Engineer: The target is a DUF4864 domain-containing protein from unclassified Halobacteriales, possibly just one domain of it, and the binder is a nanobody, numbered sequentially.

Target: MDDPTETADYPIASAPTPAPDDGPAAALRRQLDALADDGTPTDDAGIETAYNFASPAIRRRTGSYDRFARLLRSPRYAPLVDHVEAVTGPLERDWNDATRRVTVTGPDGRTRTYEFRLSPATTGPFRNCWQTDAVVVV

Starting nanobody: QVQLQESGGGLVEAGGSLRLSCLGSGLISRFTYRGWFRQAPGKEREFVASIDLVAGLPNYADSVKGRFTISRDNAKNTVYLQMSSLKPEDTAVYYCAGQDRAGSNVWGQGTQVTVSS

Where is the site?

Analyst: On a patch of strands and loops around the target's Trp95. The binder's Tyr33, Phe37, Phe47, Ser50, Ala97, Gln99 and Asn105 surround that ring, while its CDR2 reaches the target's Arg93, Asn96, Arg127, Asn128 and Trp130. All structures and outcomes here are computed, and none is measured.

Engineer: We open with Tyr33→Asp in CDR1 and Ala97→Gly in CDR3. Both original residues lie against the target's Trp95, and the tyrosine also meets Asn96.

Analyst: The variant ranks far worse, with no reliable placement on the target. Stripping surface from around the tryptophan while adding a charge probably spoils its pocket, though either edit could be responsible.

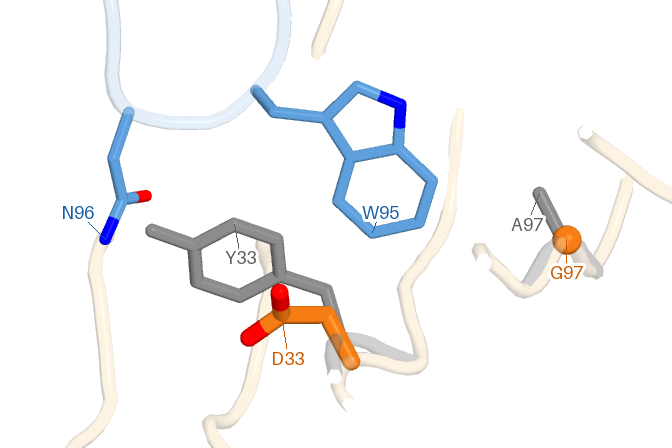
Tyr33→Asp and Ala97→Gly near target Trp95 and Asn96, overlaid on the earlier pose, with old side chains gray, new ones orange and target residues blue. Dashes in these pictures mark polar contacts in a single prediction; the text counts only contacts that most of the models share.

Engineer: What about Asn105→Gly in CDR3? The asparagine hydrogen-bonds to the target's Trp95.

Analyst: Predicted binding is reduced. Glycine keeps no stable contact, so that bond seems useful.

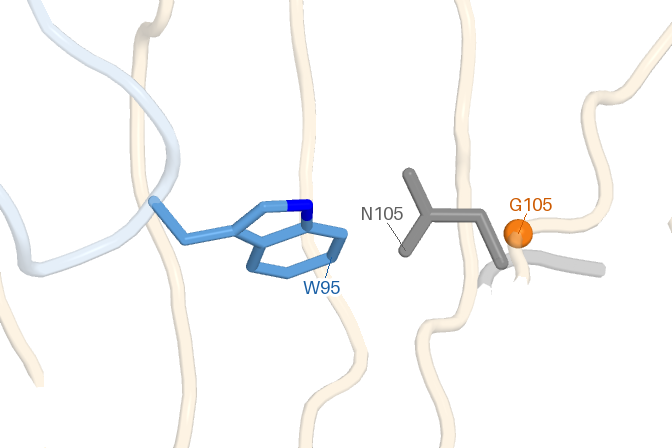
Asn105→Gly beside target Trp95.

Engineer: Suppose we pair Tyr33→Asn with Asn105→Arg, changing two neighbours of the target's Trp95.

Analyst: The modelled interaction gets much weaker. Both new residues touch Trp95, and the arginine forms a salt bridge with the target's Asp94. But the hydrogen bond to Trp95 goes, and binder positions 33 and 59 stop packing against Asn96. One charge pair apparently cannot offset the combined changes.

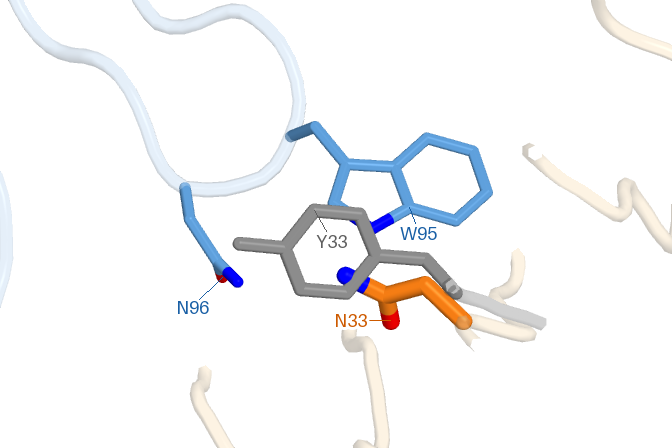
Tyr33→Asn with target Trp95 and Asn96.

Engineer: Next come Leu57→Val in CDR2 and Gly98→Met in CDR3. The leucine rests on the target's Arg127 and Asn128, and the glycine only grazes Trp95.

Analyst: The predicted effect is strongly negative. Valine just brushes Asn128, methionine gains nothing on Trp95, and the binder's Tyr33 and Asn59 lose their packing on Asn96. Valine may be too short, or methionine may disturb its surroundings.

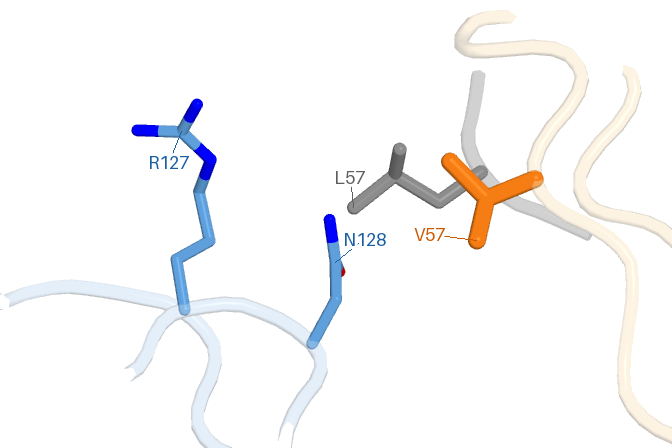
Leu57→Val with target Arg127 and Asn128.

Engineer: And Leu57→Met with Ala97→Ser, at the contacts with the target's Arg127 and Asn128 and with Trp95, respectively?

Analyst: That ranks worse. Both keep the same partners, so the contacts don't explain it. We still have the starting sequence as the working design.

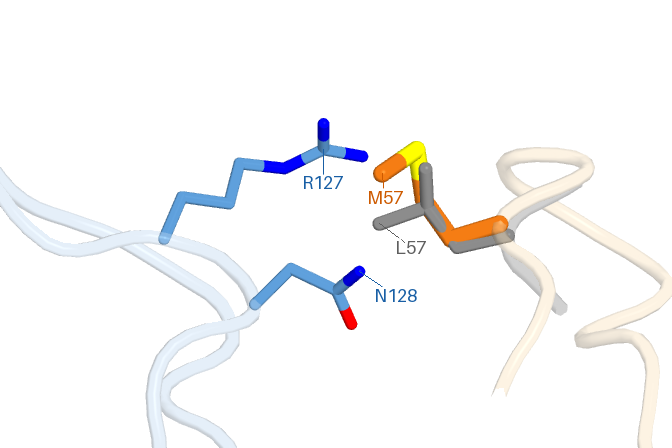
Leu57→Met with target Arg127 and Asn128.

Engineer: This round has Ala55→His in CDR2, where alanine only skims the target's Arg127.

Analyst: Predicted binding is improved, and this becomes the working design. His55 packs against the target's Thr122 and makes a backbone hydrogen bond with Arg127, while the binder's Pro58 gains one with Asn128. The larger ring probably fills spare room and settles CDR2 against this edge.

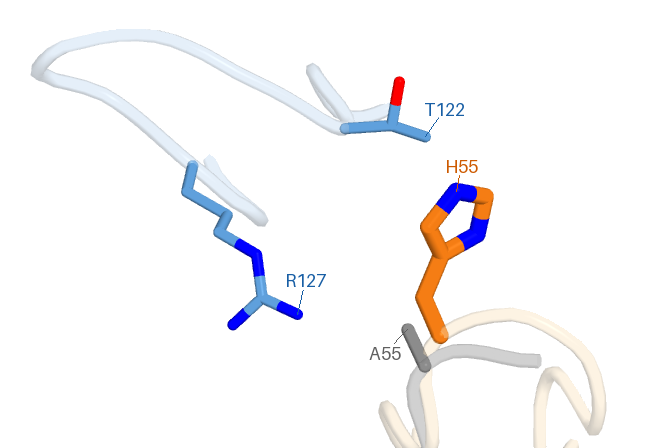
Ala55→His with target Thr122 and Arg127.

Engineer: Now take Pro58→Gly and Gln99→Ile. The proline has that backbone bond to Asn128, and the CDR3 glutamine leans on the target's Trp95.

Analyst: The pair ranks far worse and yields no dependable pose. Glycine could loosen CDR2, and branched isoleucine could fit poorly beside the tryptophan, but this round cannot separate them.

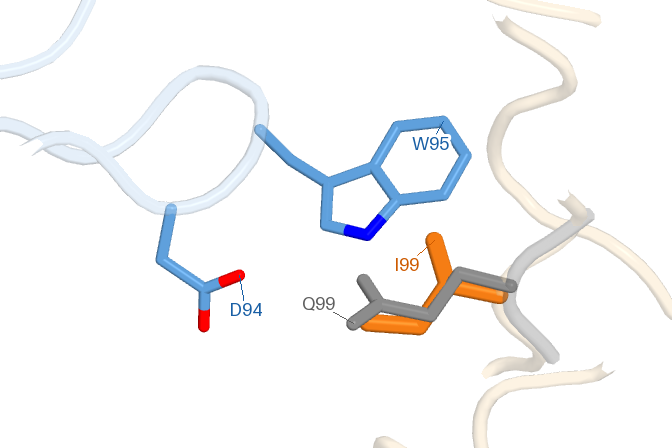
Gln99→Ile with target Asp94 and Trp95.

Engineer: How about Gly35→Asp in CDR1 with His55→Tyr? The glycine lightly touches the target's Trp95, and the histidine engages Thr122 and Arg127.

Analyst: The predicted effect is strongly negative, and the binder's position becomes uncertain. Aspartate may push a charge into the tryptophan pocket, or tyrosine may be too large for the histidine's place.

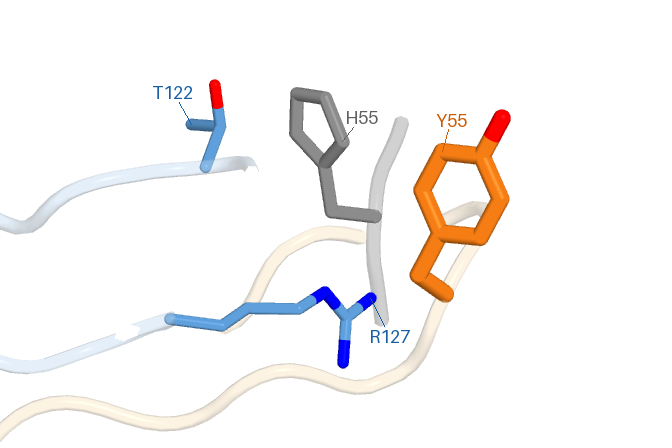
His55→Tyr near target Thr122 and Arg127, overlaid on the earlier pose.

Engineer: What does Gln99→Val do by itself, at the glutamine's contact with the target's Trp95?

Analyst: It ranks far worse, with no trustworthy pose. This edit alone is enough, suggesting that a short, branched, nonpolar side chain cannot replace a long one with a polar tip here. Isoleucine may share the problem.

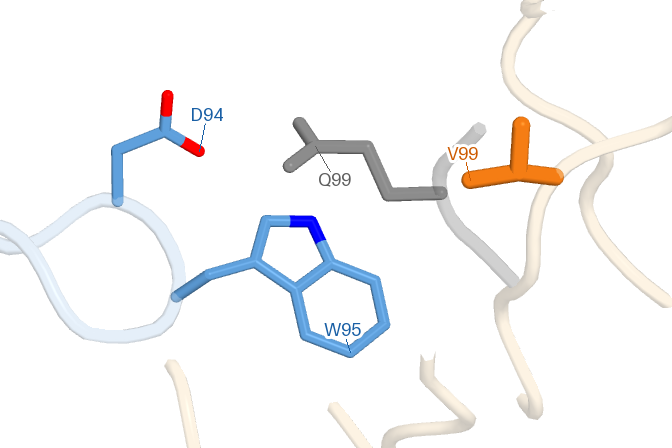
Gln99→Val near target Asp94 and Trp95, overlaid on the earlier pose.

Engineer: Consider Val54→Lys in CDR2. The valine has no lasting target contact.

Analyst: Predicted binding is essentially unchanged. Lysine finds no partner either, so its charge probably stays in solvent. We keep valine.

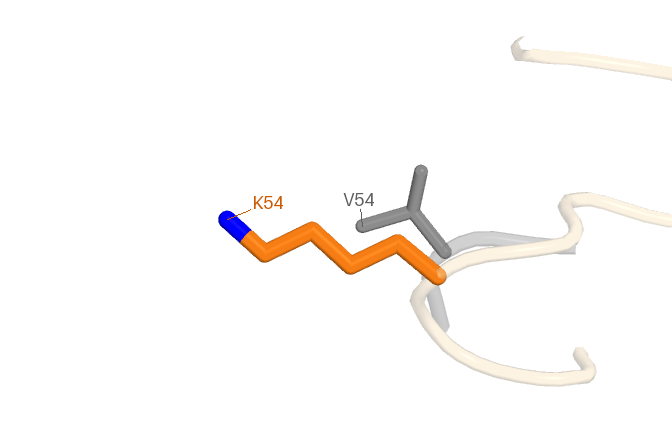
Val54→Lys, with no target residue close enough to draw.

Engineer: And Arg34→Gly in CDR1? The arginine makes only marginal contact with the target's Trp95.

Analyst: The modelled interaction gets much weaker. Glycine still grazes Trp95, but the binder's Tyr33 loses Asn96, and its His55 loses both Thr122 and the bond to Arg127. Arg34 likely supports the shape of the binding surface, which would explain these indirect losses.

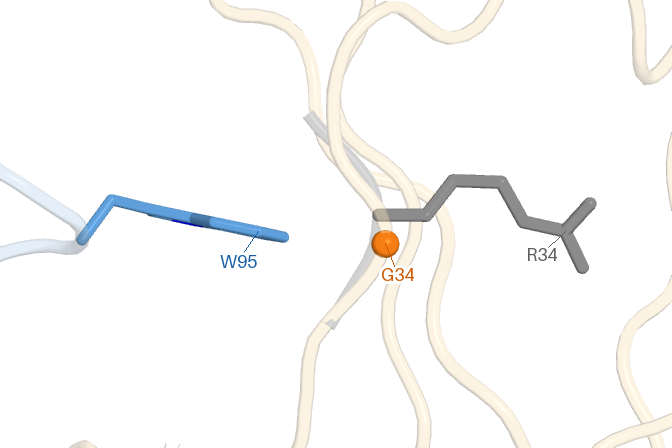
Arg34→Gly beside target Trp95.

Engineer: Here are two CDR3 edits, Gln99→Arg and Gly103→Arg. The glutamine sits against the target's Trp95, and the glycine holds no steady contact.

Analyst: This ranks better, and both join His55 in the working design. Arg99 keeps the Trp95 packing and adds a salt bridge to the target's Asp94, while Arg103 bridges to Asp94 and Asp97. Long, positive side chains plausibly suit this acidic patch, though neither edit can be credited alone.

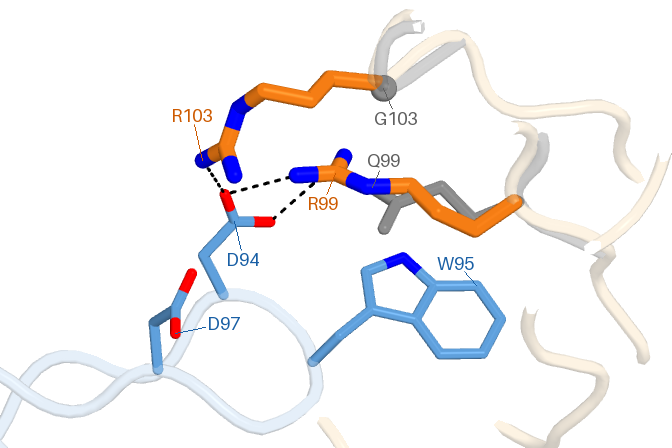
Gln99→Arg and Gly103→Arg with target Asp94, Trp95 and Asp97.

Engineer: What happens with Tyr33→His, given the tyrosine's contacts with the target's Trp95 and Asn96?

Analyst: It ranks about level, so tyrosine stays. Histidine retains Trp95 but not Asn96, suggesting that covering the tryptophan is this position's main job.

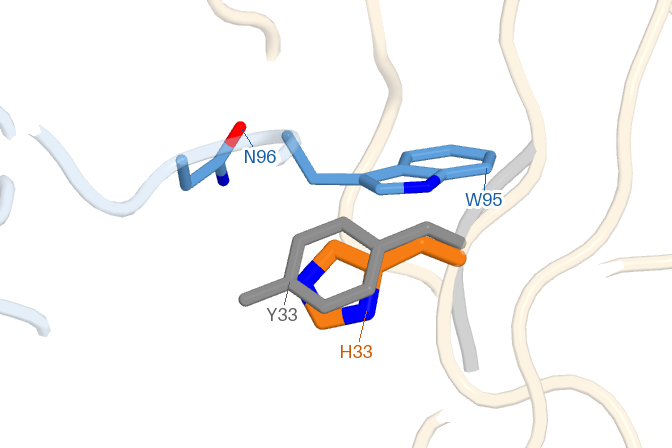
Tyr33→His with target Trp95 and Asn96.

Engineer: Then there is Asp52→Asn in CDR2 with Ala97→Ile. The aspartate brushes the target's Thr122, and the alanine lies against Trp95.

Analyst: Predicted binding is greatly reduced, and no convincing pose emerges. Isoleucine may crowd the tryptophan, although an effect of Asn52 on CDR2 cannot be excluded.

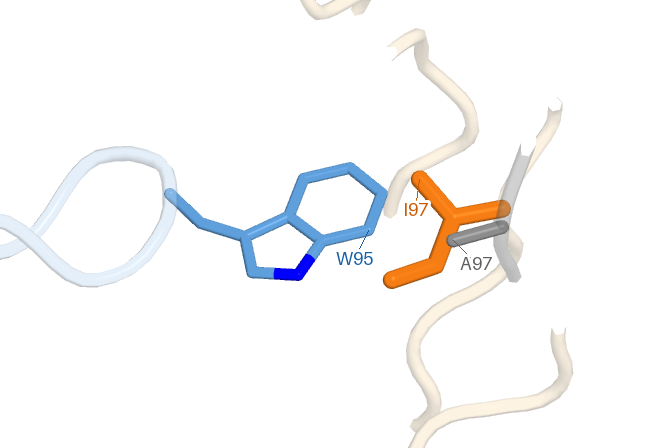
Ala97→Ile beside target Trp95.

Engineer: How do Ile28→Thr in CDR1 and Ser104→Asn in CDR3 fare? Neither original residue consistently meets the target.

Analyst: The predicted effect is neutral, and neither is kept. Both positions still lack stable contacts. The binder's Lys65 gains a hydrogen bond to the backbone of the target's Asp21, without evident benefit.

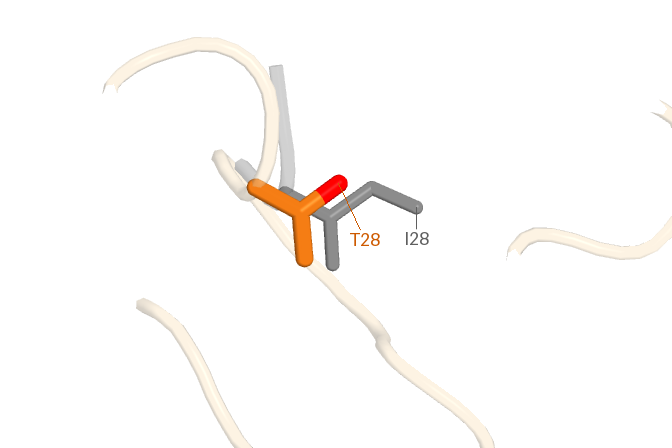
Ile28→Thr, with no target residue close enough to draw.

Engineer: What about Tyr33→Leu with Gly56→Asp? The tyrosine touches the target's Trp95 and Asn96, while the CDR2 glycine has no regular partner.

Analyst: The modelled interaction holds about steady, and the working design stays. Leucine packs against Trp95 alone, and Asp56 engages nothing consistently. A sizeable nonpolar side chain seems able to stand in for the ring.

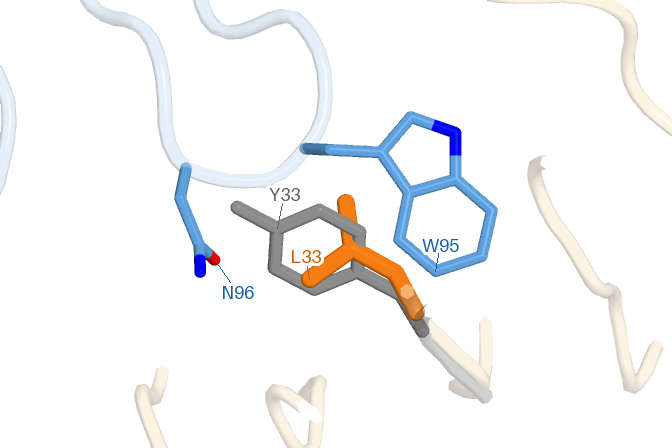
Tyr33→Leu with target Trp95 and Asn96.

Engineer: Which design comes out best overall?

Analyst: The one carrying Ala55→His, Gln99→Arg and Gly103→Arg. It ranks far better than the start, and its interface is predicted with confidence.

Final nanobody: QVQLQESGGGLVEAGGSLRLSCLGSGLISRFTYRGWFRQAPGKEREFVASIDLVHGLPNYADSVKGRFTISRDNAKNTVYLQMSSLKPEDTAVYYCAGRDRARSNVWGQGTQVTVSS

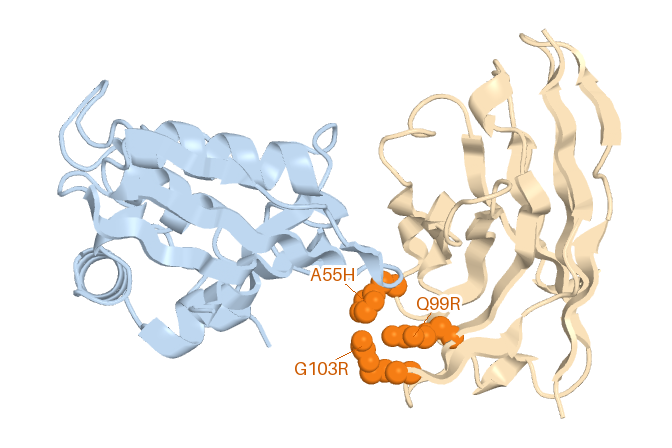
The whole final complex, with the target pale blue, the binder pale orange and side chains that differ from the start as orange spheres.

Engineer: So what does this target want from a binder?

Analyst: The predictions favor a close pocket for the target's Trp95, lined by the binder's Phe37, Phe47, Ser50 and small Ala97, with Asn105 supplying a hydrogen bond. Binder position 33 appears to need enough surface to cover the ring, as tyrosine, histidine or leucine provides.

Beside the pocket, they favor arginines at binder positions 99 and 103, facing the target's Asp94 and Asp97. In CDR2, they favor His55, Leu57 and Pro58 along the target's Thr122, Arg127 and Asn128, with Ser50 and Asn59 hydrogen-bonding to Asn96 and Arg93, respectively.

They argue against valine at binder position 99 and glycine at 34 or 105. Small polar residues at 33, aspartate at 35 and replacements for Leu57 or Ala97 also look risky, though that evidence comes only from paired edits.